Replacements in a minibinder against a Methanobrevibacter 5' nucleotidase

The target was the 5' nucleotidase, deoxy (pyrimidine), cytosolic type C protein from Methanobrevibacter filiformis.

Target sequence: MKKIIFLDIDGVLQPTYSENRFDYVDDENISKLYKNLLKEKSIDYSIYDKYDVAAVYYDWNKEAVSELKRIIETTNAKIVISSDWRIFGDIQRLIDLFEIHNLGKYIIDITPNWDYEESENIKKHYEEKLINEDGSIGFITSRELEILEYMRNNNNEIEEYVAIDDLTIDKILKEHFVETSPYLTKEDADKCIKILNGIY

Starting binder: RSKREAFIDFLRFMAGRLVILLKHYGATEEESKTLSSLIEKLENFAKNGASAEELKELLKEMQEFKHKFRKSEPR

Predicted structure:
Amino acid sequence: MKKIIFLDIDGVLQPTYSENRFDYVDDENISKLYKNLLKEKSIDYSIYDKYDVAAVYYDWNKEAVSELKRIIETTNAKIVISSDWRIFGDIQRLIDLFEIHNLGKYIIDITPNWDYEESENIKKHYEEKLINEDGSIGFITSRELEILEYMRNNNNEIEEYVAIDDLTIDKILKEHFVETSPYLTKEDADKCIKILNGIY
Amino acid sequence: RSKREAFIDFLRFMAGRLVILLKHYGATEEESKTLSSLIEKLENFAKNGASAEELKELLKEMQEFKHKFRKSEPR
Repeated sequence: MKKIIFLDIDGVLQPTYSENRFDYVDDENISKLYKNLLKEKSIDYSIYDKYDVAAVYYDWNKEAVSELKRIIETTNAKIVISSDWRIFGDIQRLIDLFEIHNLGKYIIDITPNWDYEESENIKKHYEEKLINEDGSIGFITSRELEILEYMRNNNNEIEEYVAIDDLTIDKILKEHFVETSPYLTKEDADKCIKILNGIY
Repeated sequence: RSKREAFIDFLRFMAGRLVILLKHYGATEEESKTLSSLIEKLENFAKNGASAEELKELLKEMQEFKHKFRKSEPR
């Protein structure tokens, strides 16, 4: 039985409209970054897209990263990545990128990585929960469906969970959702800790 | 070599990622046209030059486009 953080990245760790990378994307600064990370982490980050590595290093907000660490340390939660970042490579890529901030070991899985057609098929499993008072079927994002389906497939392994996202994904997830913008704050993290301790 | 050329390459990287996202989640015709317009603006900057301020504004436009796209999907 595990406590799970379903974690987005954009608008959570990487602030909305972040631009710190802008000053560091030249060849000289990228080369220095790879050299320093190889020395510091013993991981060869040159196998990953340099702009993703630069984003993690320069644009991920230090308060947000620190607060995510506090949630994990306080609750013993593990991370399942729900972010679009999961589309651009395998889970080892995400583990290595998160290790830039000493967080790689907490990543255990990703949510389903479906295209539009599969999301429409899965939506049918949840239609009863989406019926409005007027009988119409309510809107739900693919993000929320992916999280819900992960839990349906892993329901006997999840003790408690929270979803952290800058998209509004509260149709079914409701009190298990913490909305952030432009990044994860101390107040947001306090809510996550309460939820992961069963306090809504 | 130059910071400006590196930034253009960065914007091309971002544009490529937006193309992948639109294909993955399904884009409306209007969303596809908007992304094409941003890419055309990017390649014009690459050919004809652009100030740092113009490049930063284009980055912001791409980030805003991504944010709006993700908030409005799916259909």

All structures and binding effects here were computed, and none was measured.

The first mutant carried His67Asp in the binder's third helix, where histidine grazed the target's Thr16 and Asp166. Its predicted grip was no tighter or looser, so the starting design remained the reference, the best so far. Aspartate found no steady partner, suggesting that the histidine had contributed little.

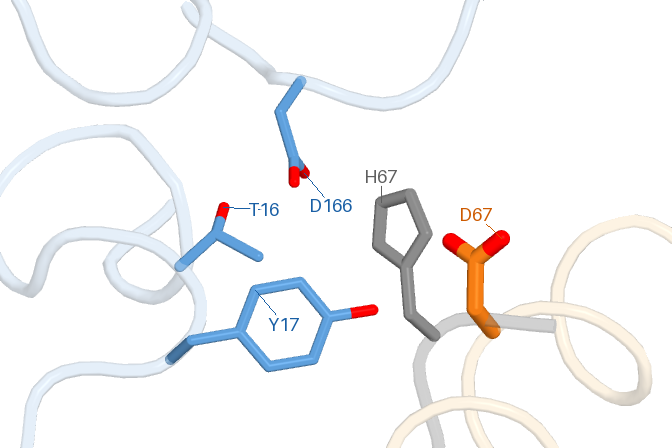
His67Asp near target Thr16, Tyr17 and Asp166, with the old side chain gray, the new one orange and target residues blue. Here and below, any dashes link polar atoms that lie close in one sampled model; the discussion ignores those that don't recur across predictions.

Pro74His changed a residue in the binder's tail that rested against the target's Tyr116. In predicted binding it was an improvement, and it became the reference. His74 lay against target Phe139 and hydrogen-bonded through its backbone to Lys123, while binder Arg75 gained backbone bonds to target Ser142. Removing proline's constraint may have let the tail settle differently.

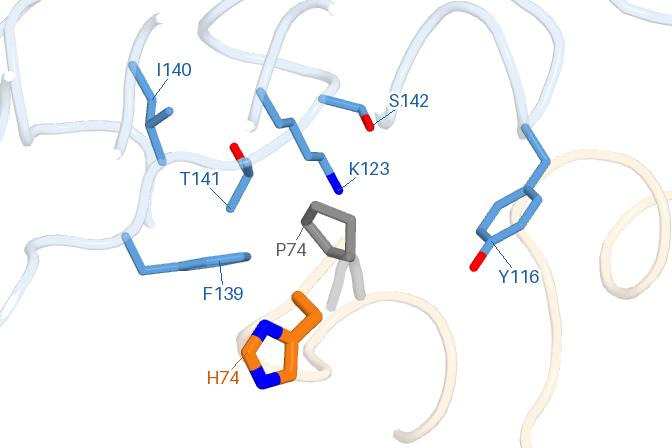
Pro74His with target Tyr116, Lys123, Phe139 and Ser142.

Glu64Gln and Lys71Gln came together in the third helix. Glu64 had touched the target's Tyr17, while Lys71 met Leu167 and the backbone of Asp166. The pair was computed to be binding-neutral and was dropped. Gln64 hydrogen-bonded to Tyr17, and Gln71 kept Leu167 but bonded to the target's Thr168 backbone instead, apparently an even trade.

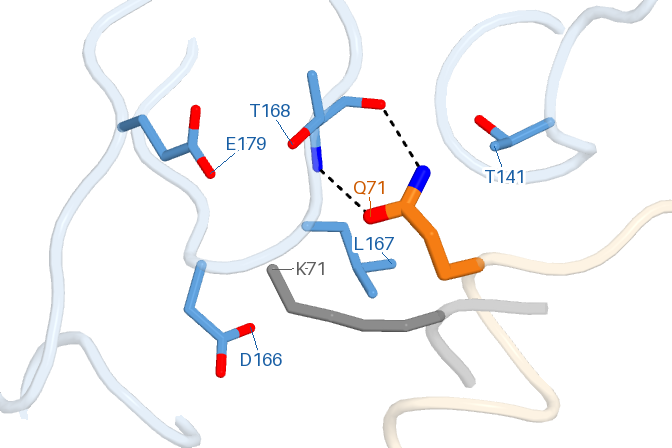
Lys71Gln with target Asp166, Leu167 and Thr168.

Arg70Ile replaced a third-helix arginine that formed a salt bridge with the target's Asp84 and touched Leu167, close to the like-charged Arg143. The predicted effect was detrimental, and arginine stayed. Isoleucine kept only Leu167, and binder Lys71 lost its bond to target Asp166. Pairing with acid here probably outweighed any repulsion from Arg143.

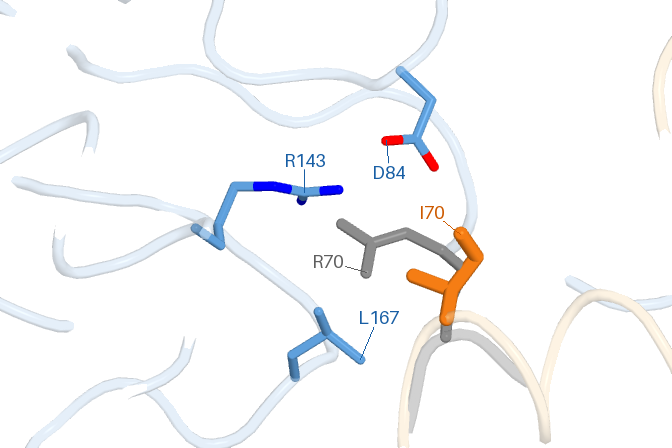
Arg70Ile with target Asp84, Arg143 and Leu167.

Phe7Tyr and Tyr25Arg both fell in the first helix. Phe7 had contacted the target's Phe22, while Tyr25 hydrogen-bonded to Asp84 and lay against Ile87 and Ser142. The modelled hold was stronger, and this mutant became the reference. Tyr7 additionally reached target Val25. Arg25 formed salt bridges with target Asp84 and Glu146 and bonded to the Trp114 backbone, despite nearby Arg86 and Arg143, while binder Arg70 gave up its bridge to Asp84. The new charge pairing is a plausible explanation, but neither replacement was tested alone.

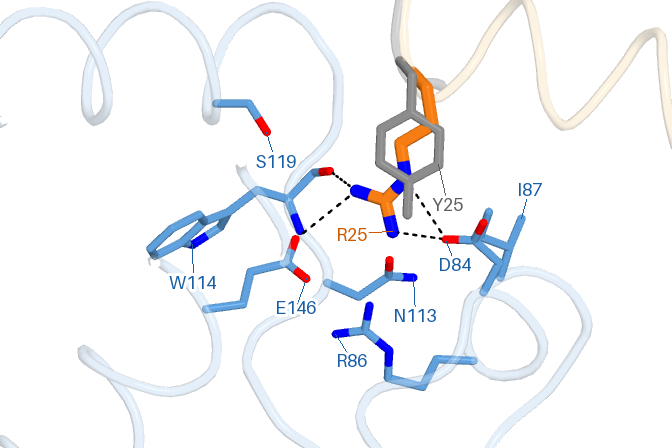
Tyr25Arg with target Asp84, Arg86, Trp114 and Glu146.

Arg17Met altered a first-helix residue that paired with the target's Asp52 and leaned on Phe88, near Arg93. The predicted grip was looser, and the reference stood. Methionine preserved the Phe88 contact but could not form the salt bridge, and binder His24 and Arg25 also lost backbone bonds to the target. The charge seems to have mattered beyond the packing.

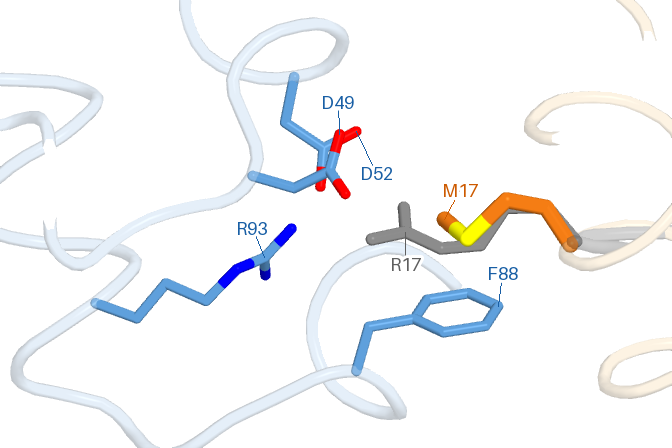
Arg17Met with target Asp52, Phe88 and Arg93.

Phe10Trp enlarged a first-helix ring nestled among the target's Arg21, Phe22, Val25 and Tyr51. In computed binding this was a step backward, and it was discarded. Tryptophan touched the same residues, so the local contacts do not explain the loss. The larger ring may have shifted the binder, whose Lys56 lost a salt bridge to target Asp23.

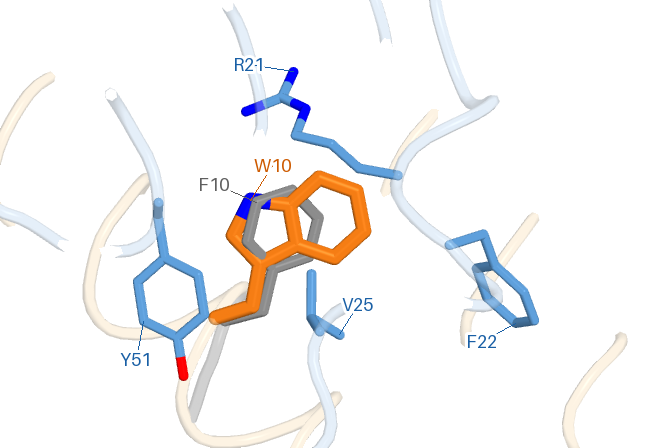
Phe10Trp with target Arg21, Phe22, Val25 and Tyr51.

Lys66Tyr removed a third-helix lysine paired with the target's Asp10. It was predicted to be binding-neutral and was not kept. Tyrosine hydrogen-bonded to target Asp10 and Asp84, and binder Arg70 picked up a salt bridge to target Asp165, which together may have offset the lost ion pair.

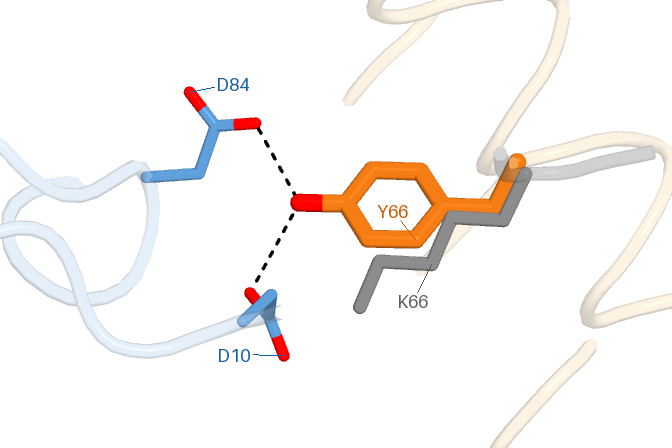
Lys66Tyr with target Asp10 and Asp84.

Lys66Arg changed that same partner of the target's Asp10. The computed effect was neutral, and lysine stayed. Arginine reproduced the salt bridge. Since all three side chains performed alike, a hydrogen-bond donor able to reach Asp10 appeared sufficient, charged or not.

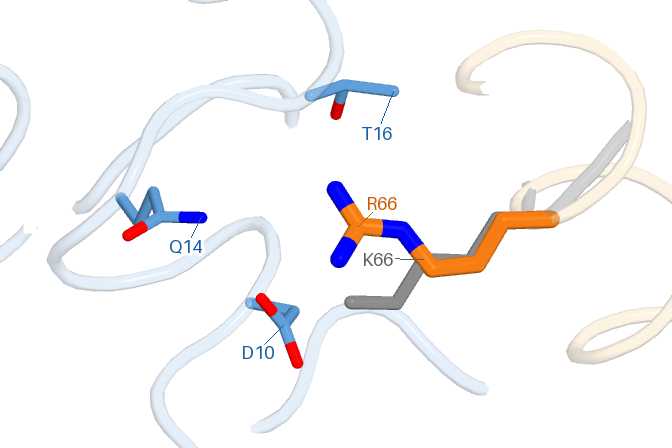
Lys66Arg with target Asp10, Gln14 and Thr16.

Glu73Val replaced a tail residue that only brushed the target's Phe139. The predicted hold was unchanged, as was the reference. Valine made no lasting contact, so its hydrophobic surface apparently had little to bury itself against.

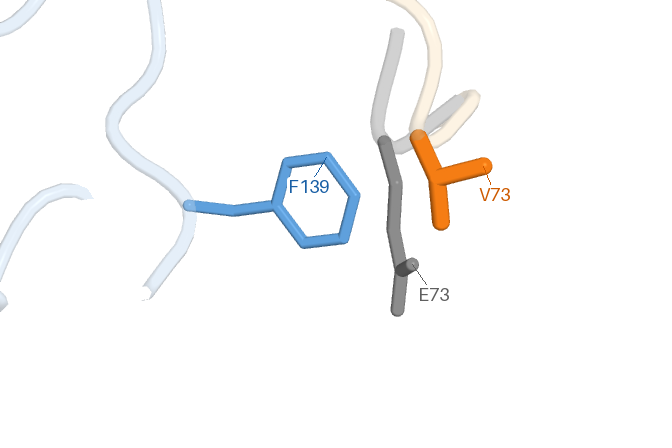
Glu73Val beside target Phe139.

Phe13Arg put a charge in the first helix where a ring had lain against the target's Asp49 and Tyr51. The modelled grip was far looser, and phenylalanine was retained. Arginine formed a salt bridge with Asp49, but left Tyr51 and pressed against the target's positive Lys50. Lost aromatic packing and charge repulsion probably cost much more than the bridge returned.

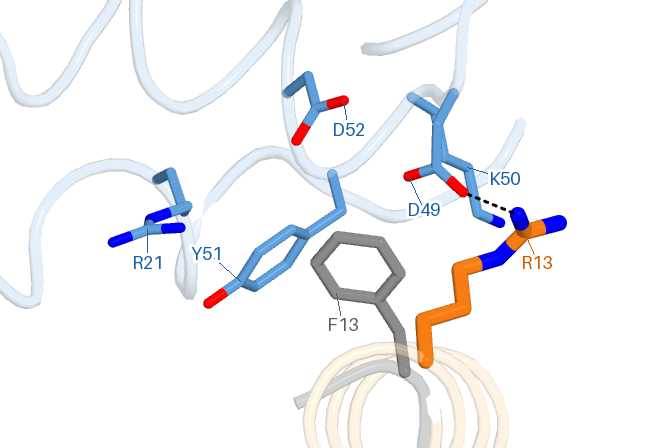
Phe13Arg with target Asp49, Lys50 and Tyr51.

Ile20Lys changed a first-helix residue resting on the target's Phe88. For predicted binding it was neither a gain nor a loss, and it was left behind. Lysine still touched Phe88, presumably through its hydrocarbon stem. Binder Asp9 also engaged target Lys50 and Tyr51, but it had done so in both neutral and weaker mutants, making that a poor guide to the outcome.

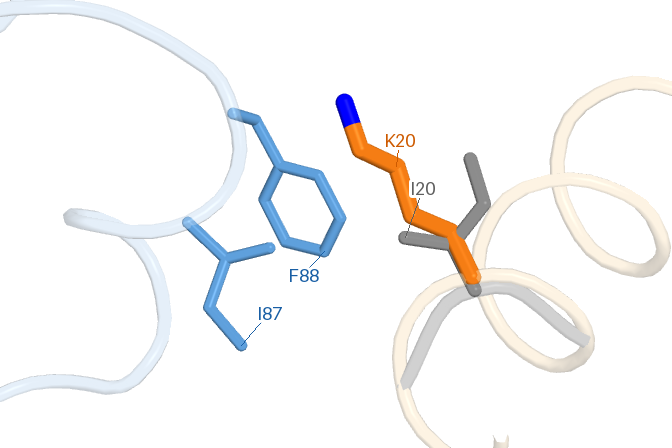
Ile20Lys with target Ile87 and Phe88.

Glu73Pro returned to the tail glutamate that skimmed the target's Phe139. It was computed to be binding-neutral and was not adopted. Proline made the same marginal contact. Taken with valine, this suggested that the side chain at 73 mattered little.

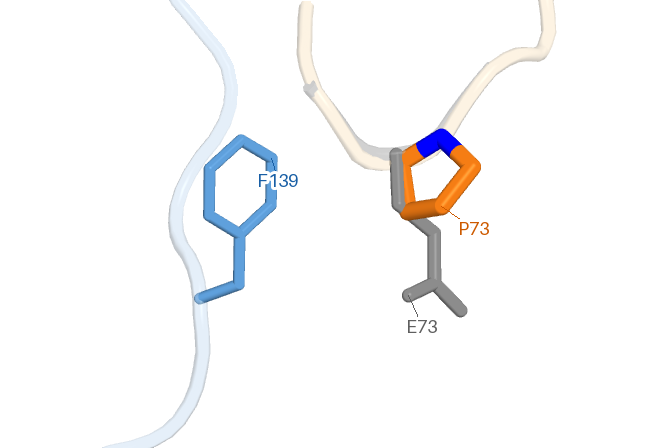
Glu73Pro beside target Phe139.

Arg1Gln was combined with Glu64Ile. The binder's N-terminal arginine had paired with the target's Asp27, near Lys50, and Glu64 now hydrogen-bonded to Tyr17 as well as touching it. The predicted effect was neutral, so neither was carried forward. Gln1 bonded to the Asp27 backbone and Ile64 still lay against Tyr17. Both original interactions looked replaceable, though opposing effects could have cancelled.

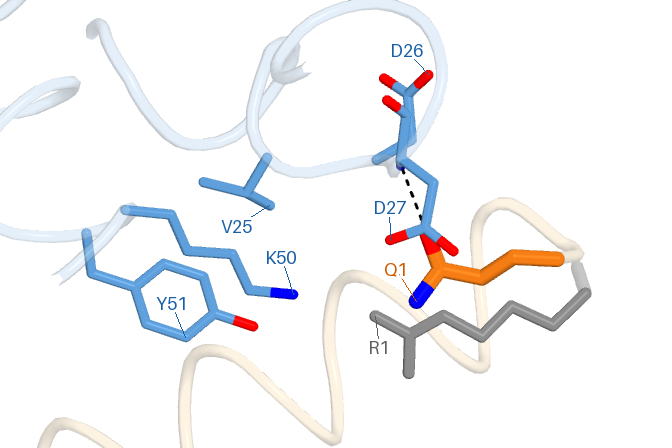
Arg1Gln with target Asp26, Asp27 and Lys50.

Leu21Ile and Leu55Val introduced beta-branched side chains into the first and third helices, where the leucines touched the target's Asp84 and Phe22, respectively. The computed hold was weaker, and both leucines stayed. Ile21 contacted target Phe88 instead and Val55 kept Phe22, while binder Leu59 lost target Glu19. Branching near the backbone may have disturbed helix packing, but the loss cannot be assigned to either replacement.

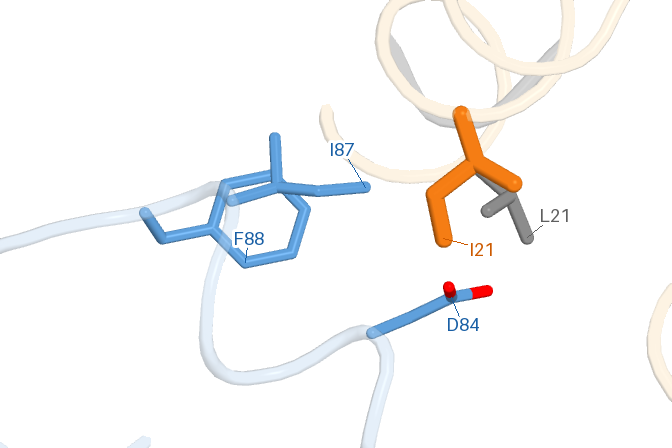
Leu21Ile with target Asp84, Ile87 and Phe88.

Lys3Leu replaced a lysine near the start of the first helix that lay against the target's Asp26. The predicted grip was looser, and the reference was kept. Leucine had no stable partner, and binder Arg1 lost its salt bridge to target Asp27. A positive side chain probably suited this acidic patch, even without a salt bridge of its own.

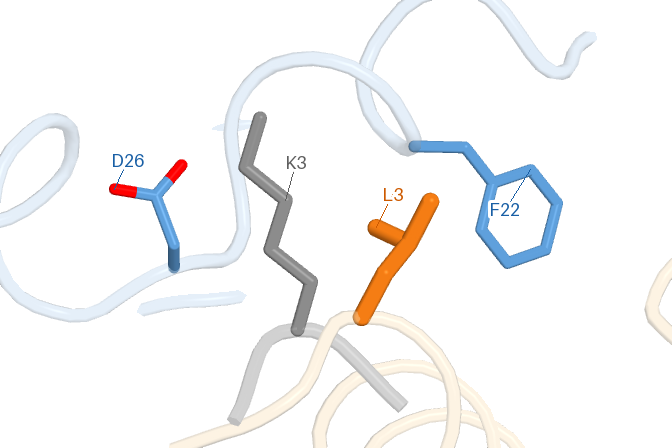
Lys3Leu with target Phe22 and Asp26.

His24Tyr changed a first-helix residue that touched the target's Ile87 and Asp115 and hydrogen-bonded to Asn113 and the backbones of Trp114 and Tyr116. In modelled binding it was neither a gain nor a loss, and histidine remained. Tyrosine kept Ile87 and Asn113 without the backbone bonds, suggesting that a polar ring meeting those residues was enough.

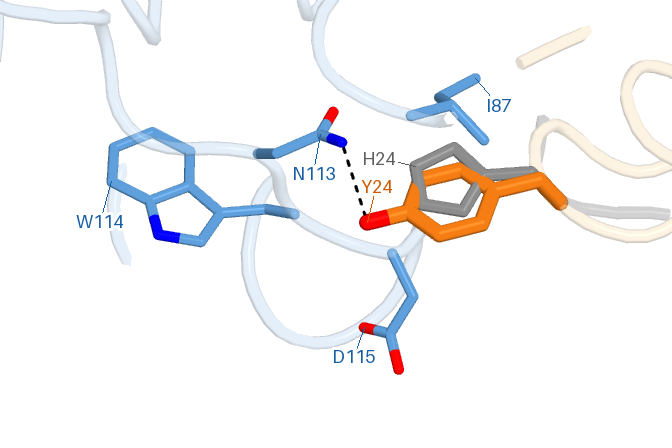
His24Tyr with target Ile87, Asn113, Trp114 and Asp115.

Tyr7Asn shrank the first-helix side chain covering the target's Phe22 and Val25. It was predicted to be binding-neutral and was not kept. Asparagine touched only Phe22, so the ring seemed dispensable. That hints, without proving it, that Arg25 drove the earlier paired gain.

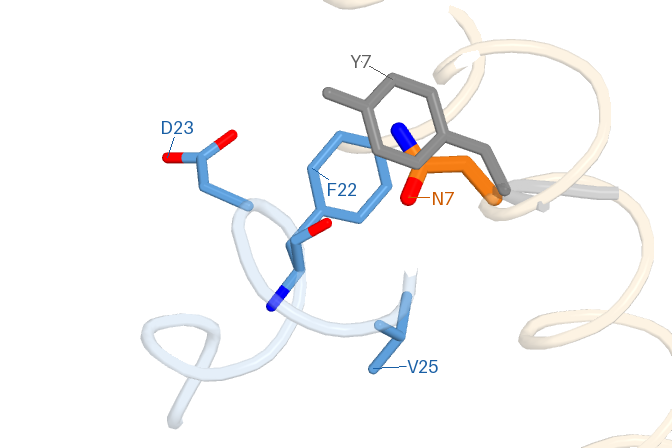
Tyr7Asn with target Phe22, Asp23 and Val25.

The best design overall carried Phe7Tyr, Tyr25Arg and Pro74His. It was predicted to bind far better than the start, with a confidently modelled interface.

Final binder: RSKREAYIDFLRFMAGRLVILLKHRGATEEESKTLSSLIEKLENFAKNGASAEELKELLKEMQEFKHKFRKSEHR

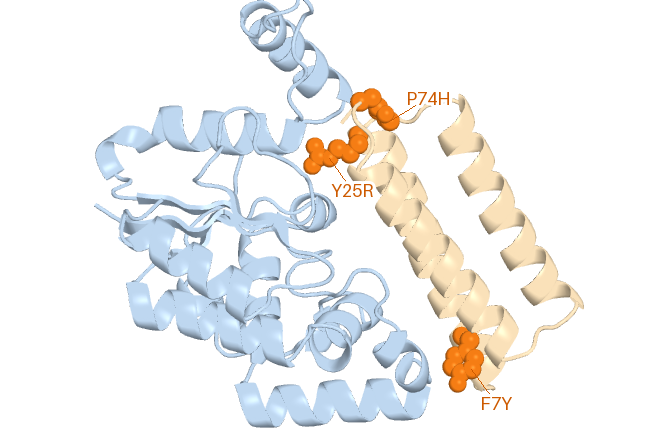
The final complex, with the target pale blue, the binder pale orange and side chains that differ from the start as orange spheres.

The predictions favor a binder whose first helix combines aromatic packing with well-placed positive charge. Phenylalanine suited binder position 13, against target Tyr51, and position 10, among target Arg21, Phe22, Val25 and Tyr51. Basic residues suited the target's acids: binder Lys3 beside Asp26, Arg17 at Asp52, Arg70 at Asp8 and Asp166 in the final model, and probably Arg25 between Asp84 and Glu146. In the tail, histidine was preferred to proline at 74, with backbone bonds to target Lys123 and Ser142.

Binder position 66 accepted each donor tried against target Asp10, and 24 accepted either polar ring. Positions 7, 20, 67 and 73 were tolerant, as were 1, 64 and 71 in paired replacements. The predictions argue against hydrophobic replacements at 3, 17 or 70, a bulkier ring at 10, beta-branching at 21 and 55 together, and above all arginine at 13, next to the target's Lys50.